Side-chain changes in a minibinder against a VWA domain-containing protein

The target was a VWA domain-containing protein from Spirochaetales. Its binding site combined a helical face running from D25 to R43, a hydrophobic floor including I115 and I117, and a strand edge from I146 to I150, with Y136 and E140 nearby. All structures and outcomes described here were computed, not measured.

Target sequence: MLGEAKGSSLDLVLALDTTRSMKNDMPHLRKQIVPLISKHSSRFSHYRLGLLFYRDYFEEYLVKPFPFVTSLGDIQKSIDRVRVAGGRDIPEAVFEALYSSIHYYNWQAESRLIILIGDAPPHPRPRGKITPEMVYKAAEAAGITINTIILPQ

Starting binder sequence: RNILRRLSRDPSGASQVLLLIFINLYEAATGAPIDRSRFASRLRESPSGRVVTYELTPDDFRRLVEEIERRAQ

The two are predicted to dock like this:
């Protein structure tokens, strides 16, 4: 159509800290994420939404990814089912979650975003194989923009 | 009535998450980047600038909301 440009396509992954310290924030997120996305979804030619939950080493899981979906109802169901638990110590597997987010998904869209939400900074030294440099290189190579939000405690 | 205005009055952790999701969706949809370094006083970037970590104060949060509202006029 002349005079209007279609928005870009969007692949968005939300990487959520699901440790118990998130218990006060999670109810708000459940109620408001989907309405917020819905408000902006018409600006994109199409979109896919992924969820990845993360905790830390020696927890029930380090990362728990869910495939891309295009249905806001499916995203709402996934968010409604998330449970917070664990969280015995301060360190969280931030770079592991980011690395998994980059490599688990088949990124195809023009706009490729990871938003990671947690309440503790990444461990200053790697606890496993994943280093910050590995994440930086992988994000650049795949054209993925990463925004990490550290919530105050 | 604007969700952004409501968020700026209650800068809880959940509000910070929602604002940053909004900002990222806005930038992706419009192609008009918001210079986060003007508003986020505790910001760290990877060398390429593709990986950004935020710790937002309430003032940072409010300024970001105000900038987005200005652009939406």
């Amino acid at each position: 159509m002349l005079g209007e440009a279609k928005g870009s396509s969007l692949d968005l992954v939300l990487a959520l800290d699901t440790t118990r310290s998130m218990k006060n924030d999670m109810p708000h997120l459940r109620k408001q994420i989907v309405p917020l996305i819905s408000k902006h979804s018409s600006r994109f030619s199409h979109y896919r939404l992924g969820l990845l939950f993360y905790r830390d080493y020696f927890e029930e899981y380090l990362v728990k990814p869910f495939p891309f979906v295009t249905s806001l109802g499916d995203i709402q169901k996934s968010i409604d089912r998330v449970r917070v638990a664990g969280g015995r110590d301060i360190p969280e597997a931030v770079f592991e979650a980011l690395y998994s987010s980059i490599h688990y998904y088949n990124w195809q869209a023009e706009s490729r975003l990871i938003i990671l939400i947690g309440d503790a900074p990444p461990h200053p030294r790697p606890r496993g194989k994943i280093t910050p440099e590995m994440v930086y290189k992988a994000a650049e190579a795949a054209g993925i923009t990463i925004n990490t939000i550290i919530l105050p405690q | 009535r604007n969700i952004l205005r409501r968020l700026s009055r209650d800068p809880s952790g959940a509000s910070q998450v929602l604002l940053l999701i909004f900002i990222n969706l806005y930038e992706a949809a419009t192609g008009a980047p918001i210079d986060r370094s003007r508003f986020a006083s505790r910001l760290r970037e990877s060398p390429s600038g593709r990986v950004v970590t935020y710790e937002l104060t309430p003032d940072d949060f409010r300024r970001l909301v105000e900038e987005i509202e200005r652009r939406a006029q």

The 73-residue binder laid its second helix against the helical face and floor, and paired its second strand with the target's strand edge. Each candidate was made from the best design so far, called the baseline, and compared with it.

The first candidate was A14P/L25M/Y26D, all in the second helix. Binder A14 made a backbone hydrogen bond to target D25 and touched H28, binder L25 lay against target I37, H40 and F44, and Y26 had no steady contact. The prediction placed this candidate above the starting design, and it became the baseline. P14 rested on target D25 and H28, M25 kept target I37 and H40, and D26 formed a salt bridge with target R43, although binder R36 lost its hydrogen bond to target N147. The new charge pair may have helped, but no change was tested separately.

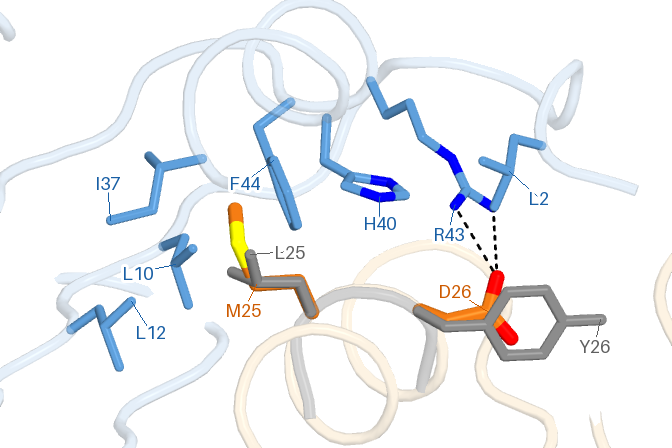
L25M and Y26D are shown near target I37, H40, R43 and F44, with old side chains gray, new ones orange and target residues blue. Throughout, dashed lines are the polar contacts of just the one model drawn; the text counts only contacts that most of the models share.

V51L lengthened a binder strand residue that sat against target Y136 and I146. With this change, the binder was expected to bind less tightly, though with some doubt, and V51 stayed. Leucine reached the same partners, so the contacts offered no explanation. Valine's branching near the backbone may suit a strand better.

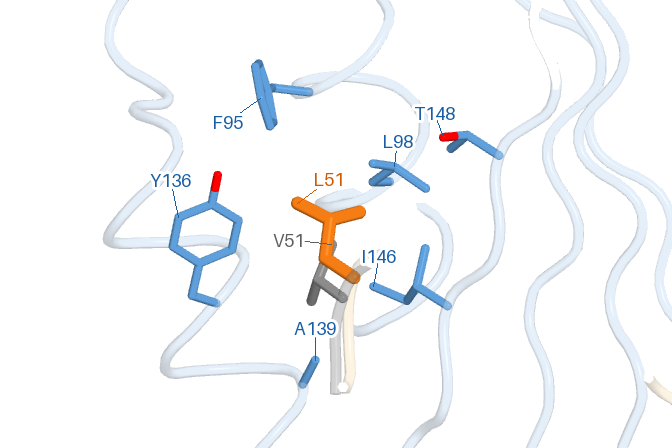
V51L is shown with target Y136, A139, I146 and T148.

V17I altered a second-helix residue nestled among target L29, I117 and L151. The predicted consequence was weaker binding, and the change was dropped. Isoleucine touched the same residues, suggesting that valine already filled the space and an extra methylene crowded it.

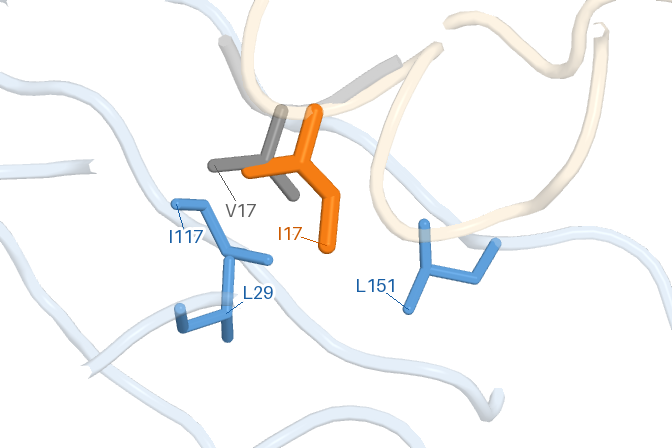
V17I is shown among target L29, I117 and L151.

R36H/L56A/A72E changed two binder loops and the third helix. Binder R36 grazed target N147, A72 grazed target M1, and L56 had no steady contact. The computed verdict was much poorer binding, and the baseline stood. No reliable bound arrangement emerged. The modest original contacts did not explain this, and no single change could be blamed.

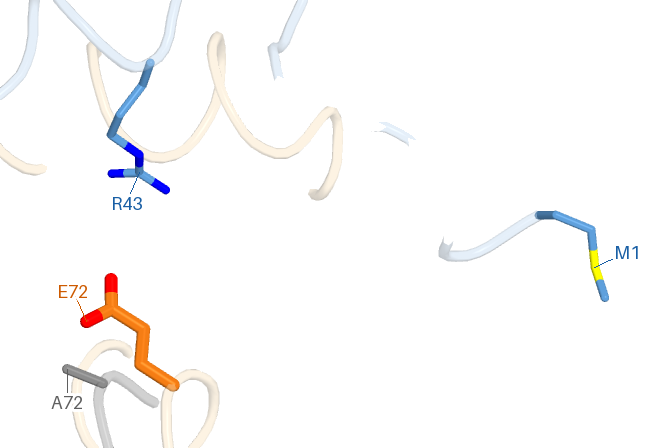
A72E is shown with target M1 and R43.

Next came A29G/T30E/R50S. In the binder's second helix, A29 lay against target R43 and F44, and T30 brushed R43. Binder R50, in a loop, touched target E140 and hydrogen-bonded to G143, T145 and I146. Following these changes, the complex was predicted to be less stable, and they were discarded. The binder sat differently: G29 lost steady contact, E30 only brushed target R43, and S50 kept just the backbone bond to target I146. Either shortened side chain could have contributed.

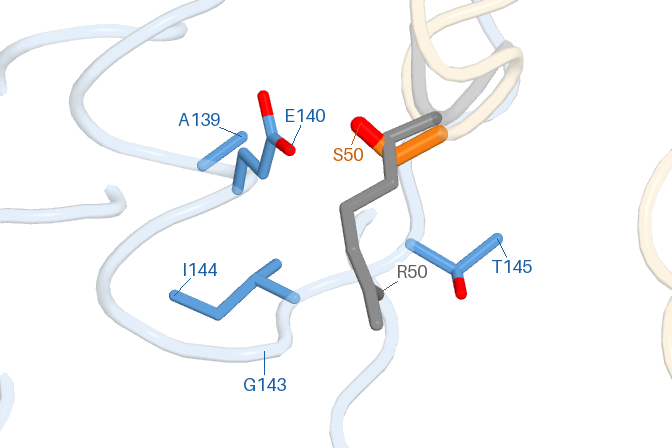
R50S is shown beside target E140, G143 and T145.

L20E introduced an acid into the second helix, where leucine covered target I115, N147 and I149. Modelling placed it far below the baseline, which was retained. No dependable complex was found, probably because a carboxylate on this largely nonpolar patch would shed water without gaining a compensating charge.

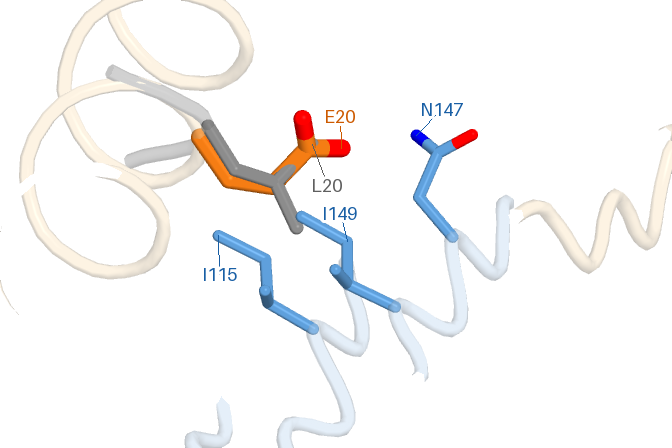
L20E is shown with target I115, N147 and I149.

L43Y changed a residue in the binder's first strand that had no steady target contact. With tyrosine there, the binder was expected to bind more tightly, and this became the baseline. Y43 made no steady contact either, but binder R6 gained a hydrogen bond to target Q32, R36 regained its bond to target N147, and binder V52 now touched N147 too. The effect was presumably indirect, through the binder's own packing.

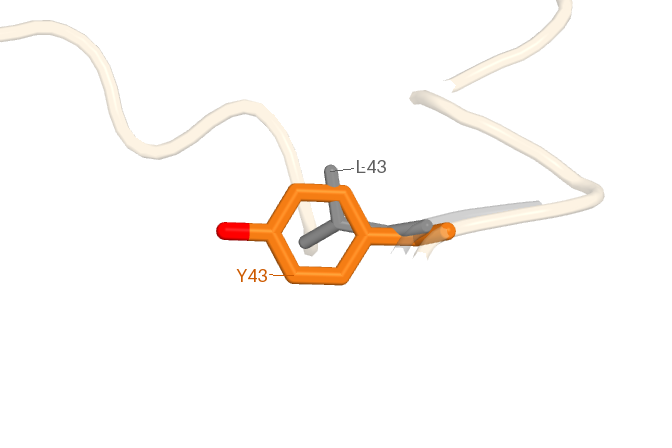
L43Y is shown with no target residue close enough to draw.

L4I/G13S/M25G altered the first two helices. Binder L4 had no steady contact, G13 skimmed target D25 and L151, and M25 reached target L12, I37, H40 and F44. The predicted result was weaker binding, so the baseline was kept. None of the new residues held a steady contact, and the binder shifted. Its L56 gained a backbone bond to target I150, while its R6, V17 and I21 lost target Q32, L29 and I33, respectively. Removing methionine's hydrophobic bulk was a plausible cause, though not an isolated one.

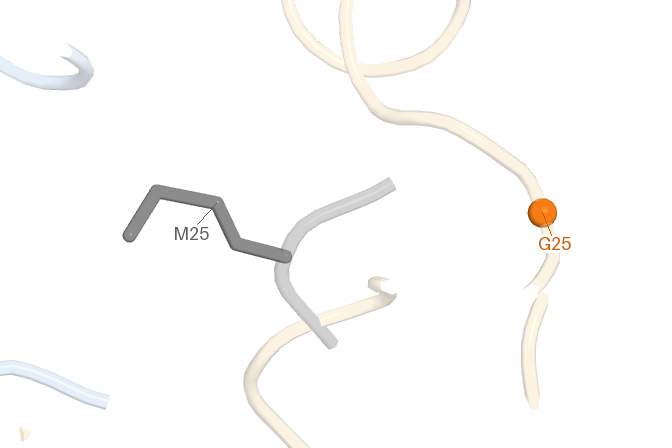
M25G is shown with the old binder laid onto the new pose and no target residue near enough to draw.

F61H replaced a third-helix phenylalanine that made no steady contact with the target. The computed verdict was greatly improved binding, and the change was carried forward. H61 also stayed off the target, but the first helix engaged: binder I3 met target Q32 and P35, and L4 met target K39. Meanwhile binder I21 lost target I33, and binder N24 lost target I115 and its hydrogen bond to N147. Histidine may have altered how the binder's helices settled together.

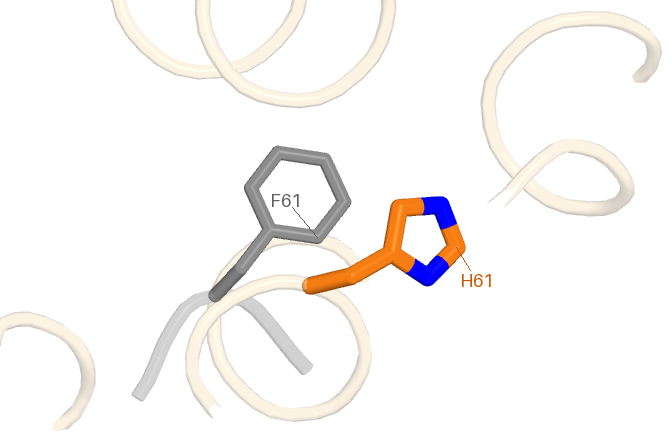
F61H is shown with no target residue within drawing range.

R50E/V51M/Y54A changed the pairing strand and the loop before it. Binder R50 bonded to the backbone of target G143 and I146, and V51 touched target Y136 and I146. Y54 lay on target N147 and I149, with backbone bonds to T148 and I150. Following these changes, the complex was predicted to be far less stable, and they were rejected. No reliable pose remained. An acid near target E140, the loss of a branched strand residue and the removal of an aromatic ring could each have mattered.

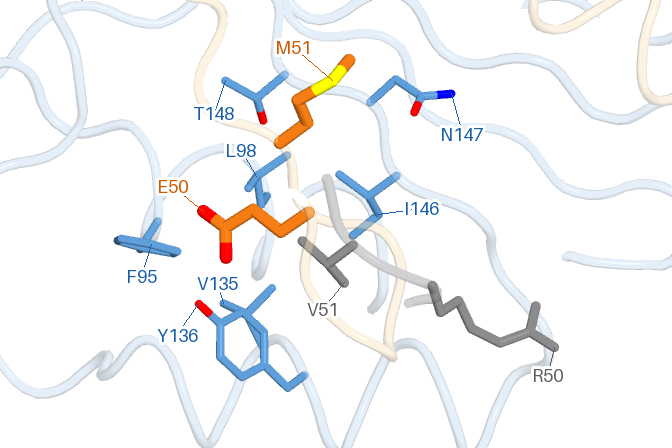
R50E and V51M are shown on the earlier design's pose, near target Y136, I146 and T148.

In Q16H/A28H/S46A, two changes fell in the second helix and one in a loop. Binder Q16 grazed target P152, A28 lightly touched target S8, F44 and S111, and S46 rested on target Y136. The prediction put this candidate below the baseline, and it was set aside. Binder H16 lay against target P152, H28 against target L113, and A46 still against target Y136. These contacts did not explain the decline, and showed that touching more of the target need not help.

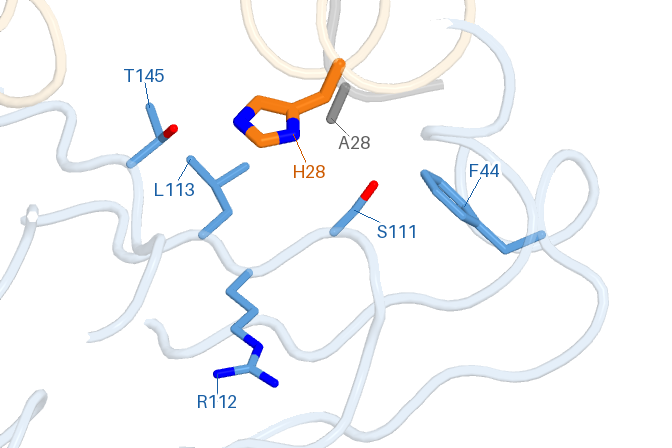
A28H is shown near target F44, S111 and L113.

R6Y/A29E/V51R touched both of the first two helices and the pairing strand. Binder R6 brushed target Q32, A29 sat against target R43 and F44, and V51 against target Y136 and I146. With these changes, the binder was expected to bind far less tightly, and none was kept. The model found no convincing complex. Two nonpolar contact residues had become charged, which may have outweighed any attraction of E29 to target R43.

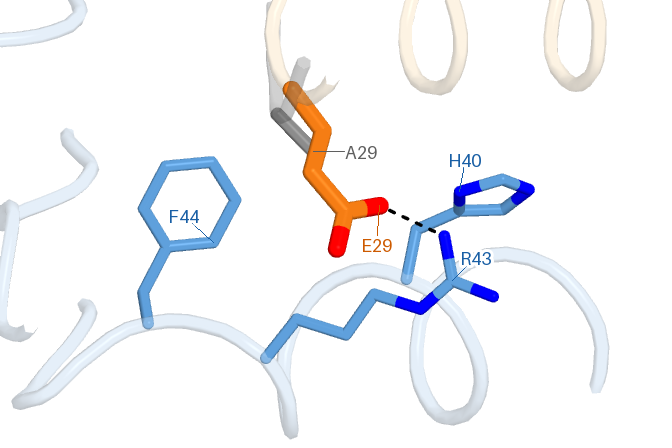
A29E is shown with target H40, R43 and F44.

R50Y replaced only the loop arginine, which lay along target G143 and I144 and bonded to the backbone of G143 and I146. The predicted consequence was much weaker binding, so arginine stayed. No trustworthy pose was obtained. A rigid, uncharged ring was probably a poor substitute for a flexible, positive chain near target E140.

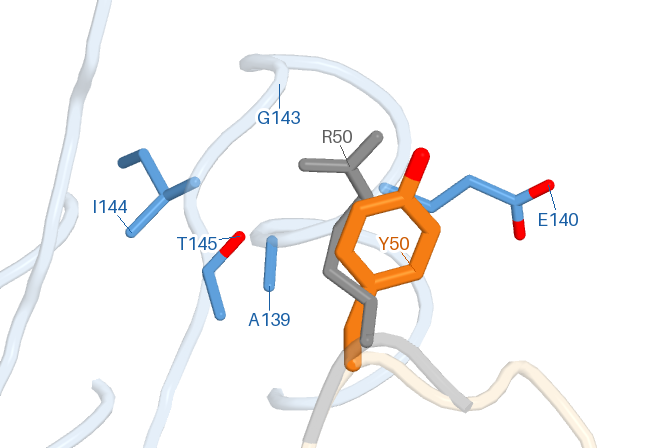
R50Y is shown beside target E140, G143 and I144.

S48V/R50W/L56M changed the loops flanking the pairing strand. Binder S48 grazed target E140, and R50 held target G143, I144 and I146. L56 now lay against target I149 and P152, with a backbone bond to I150. The computed verdict was far poorer binding, and the baseline was unchanged. Again there was no reliable pose. This agreed with the result for tyrosine at position 50, although the other changes could also have contributed.

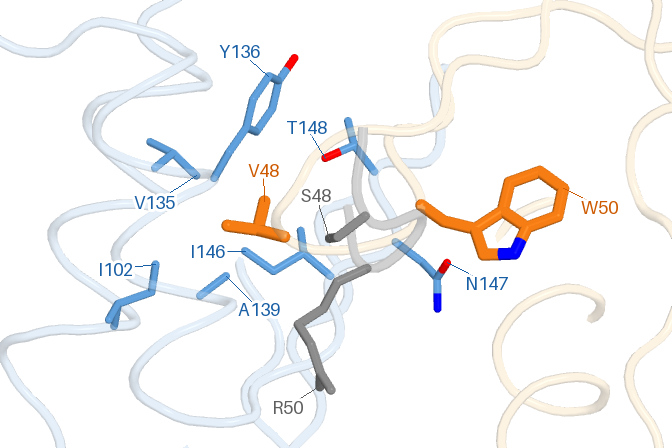
R50W and S48V are shown on the earlier design's pose, near target Y136, A139 and I146.

I21F/A29I/S48D enlarged two second-helix residues and added a charge to the loop. Binder I21 touched target L36, I115 and I117, A29 touched target R43 and F44, and S48 skimmed target E140. Following these changes, the complex was predicted to be about equally stable, and the baseline was kept. F21 exchanged target I117 for I37, binder I29 added target H40, and D48 sat close to the like charge of target E140. Binder L7 gained target L36, while I3 lost target P35. The larger hydrophobic groups seemed to be accommodated, though gains and losses may have cancelled.

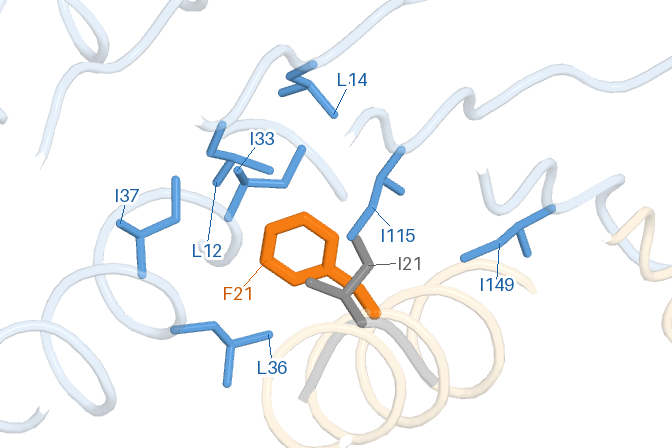
I21F is shown among target L36, I37 and I115.

L20E was then tried on the current baseline, where the leucine touched target I149. Modelling placed it far below that baseline, and it was discarded. This time a pose was obtained, with E20 against target I115. Binder I21 gained target L14 and I33, and N24 gained target I115, but binder I3 lost target Q32, P35 and L36. The same result in two backgrounds supported the idea that this patch disfavored a buried acid.

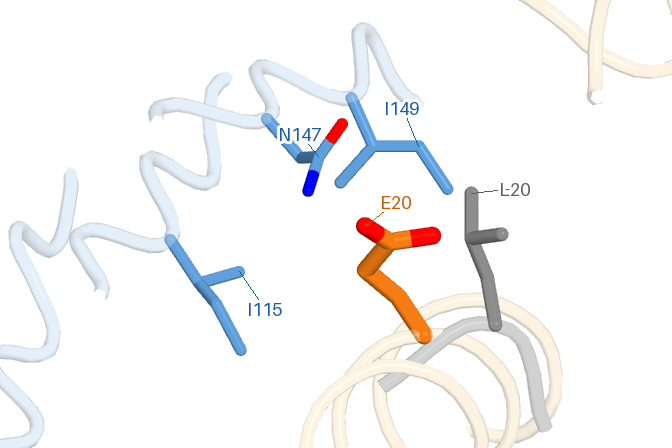
L20E is shown near target I115, N147 and I149.

P14N replaced the proline early in the second helix, which touched target D25, H28, L29 and L151. With asparagine, the binder was expected to bind about as tightly, and proline was retained. N14 lost target L151 but kept the other partners and hydrogen-bonded to target D25. The polar bond may have offset the lost nonpolar contact.

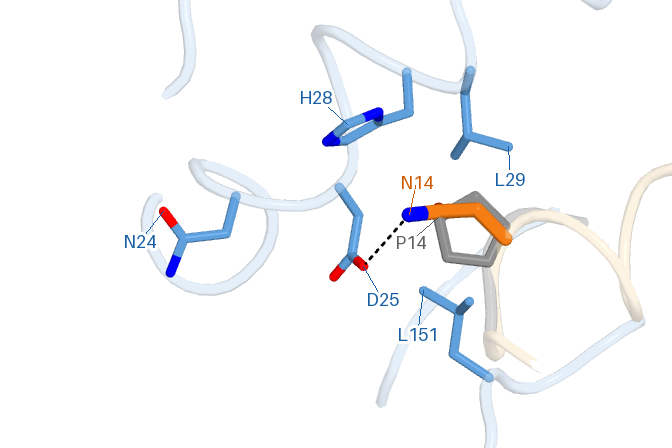
P14N is shown with target D25, H28, L29 and L151.

S48V was tested alone, at the loop serine that grazed target E140. The predicted consequence was much weaker binding, and serine stayed. Valine still only grazed that glutamate, while binder I3 lost target Q32 and L18 lost target L29. The local contacts did not explain so large an effect. Since aspartate had been tolerated in combination, the loop's shape may have needed a small polar residue rather than a branched hydrophobic one.

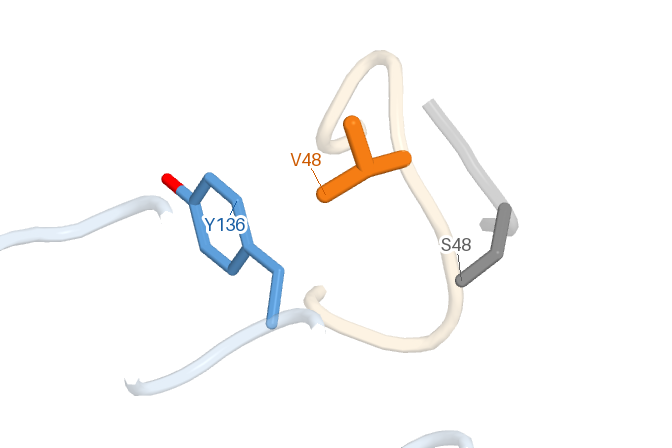
S48V is shown near target Y136, with the old binder laid onto the new pose.

R50K exchanged one basic residue for another where arginine touched target G143 and I144 and bonded to the backbone of G143 and I146. The computed verdict was essentially unchanged binding, and the baseline stood. Lysine still touched target G143 and kept the backbone bond to I146, but lost I144 and the hydrogen bond to G143. Binder E55 gained target P121. Together with the other variants here, this suggested that a long, flexible, positive side chain mattered more than arginine's particular hydrogen bond.

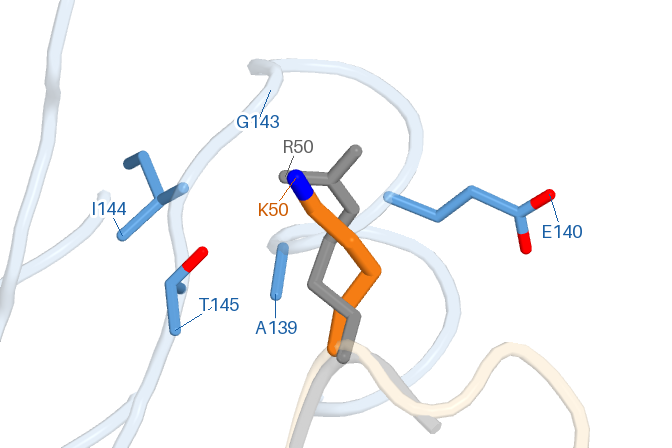
R50K is shown beside target E140, G143 and I144.

The best design overall carried A14P/L25M/Y26D/L43Y/F61H. It was predicted to bind far better than the starting design, with a confidently modelled interface.

Final binder sequence: RNILRRLSRDPSGPSQVLLLIFINMDEAATGAPIDRSRFASRYRESPSGRVVTYELTPDDHRRLVEEIERRAQ

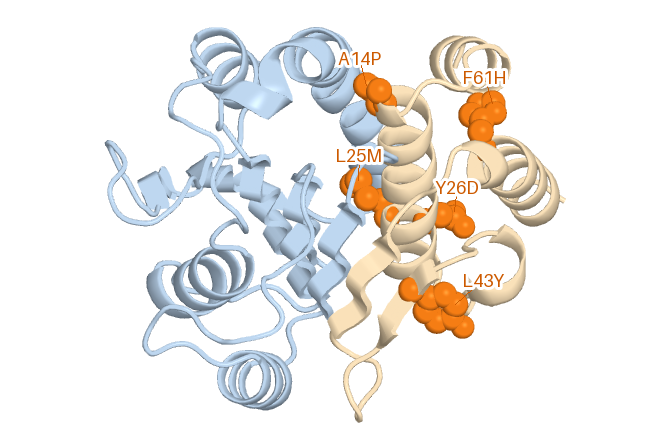
The final complex is shown with the target pale blue, the binder pale orange and the side chains that differ from the start as orange spheres.

The predictions favored a binder whose second helix presented hydrophobic side chains at positions 17, 18, 20, 21, 22 and 25 to the surface around target L29, L36, I37, I115, I117 and I149. Valine was preferred to isoleucine at 17, and leucine strongly to glutamate at 20. Binder position 14 accepted proline or asparagine, while larger nonpolar residues at 21 and 29 were tolerated in combination. Binder D26 supplied an acid for target R43, and I3 and L4 extended the interface toward target P35 and K39.

Along the target's strand edge, the predictions favored backbone pairing through binder residues 50, 52, 54 and 56, with arginine or lysine at 50 and probably valine at 51. They argued against an aromatic ring at 50 and valine at 48, and less directly against glycine at 25 or 29 and charge at 29 or 51. They also favored tyrosine at binder position 43 and histidine at 61, neither of which steadily touched the target, but which appeared to influence how the contacting residues were presented.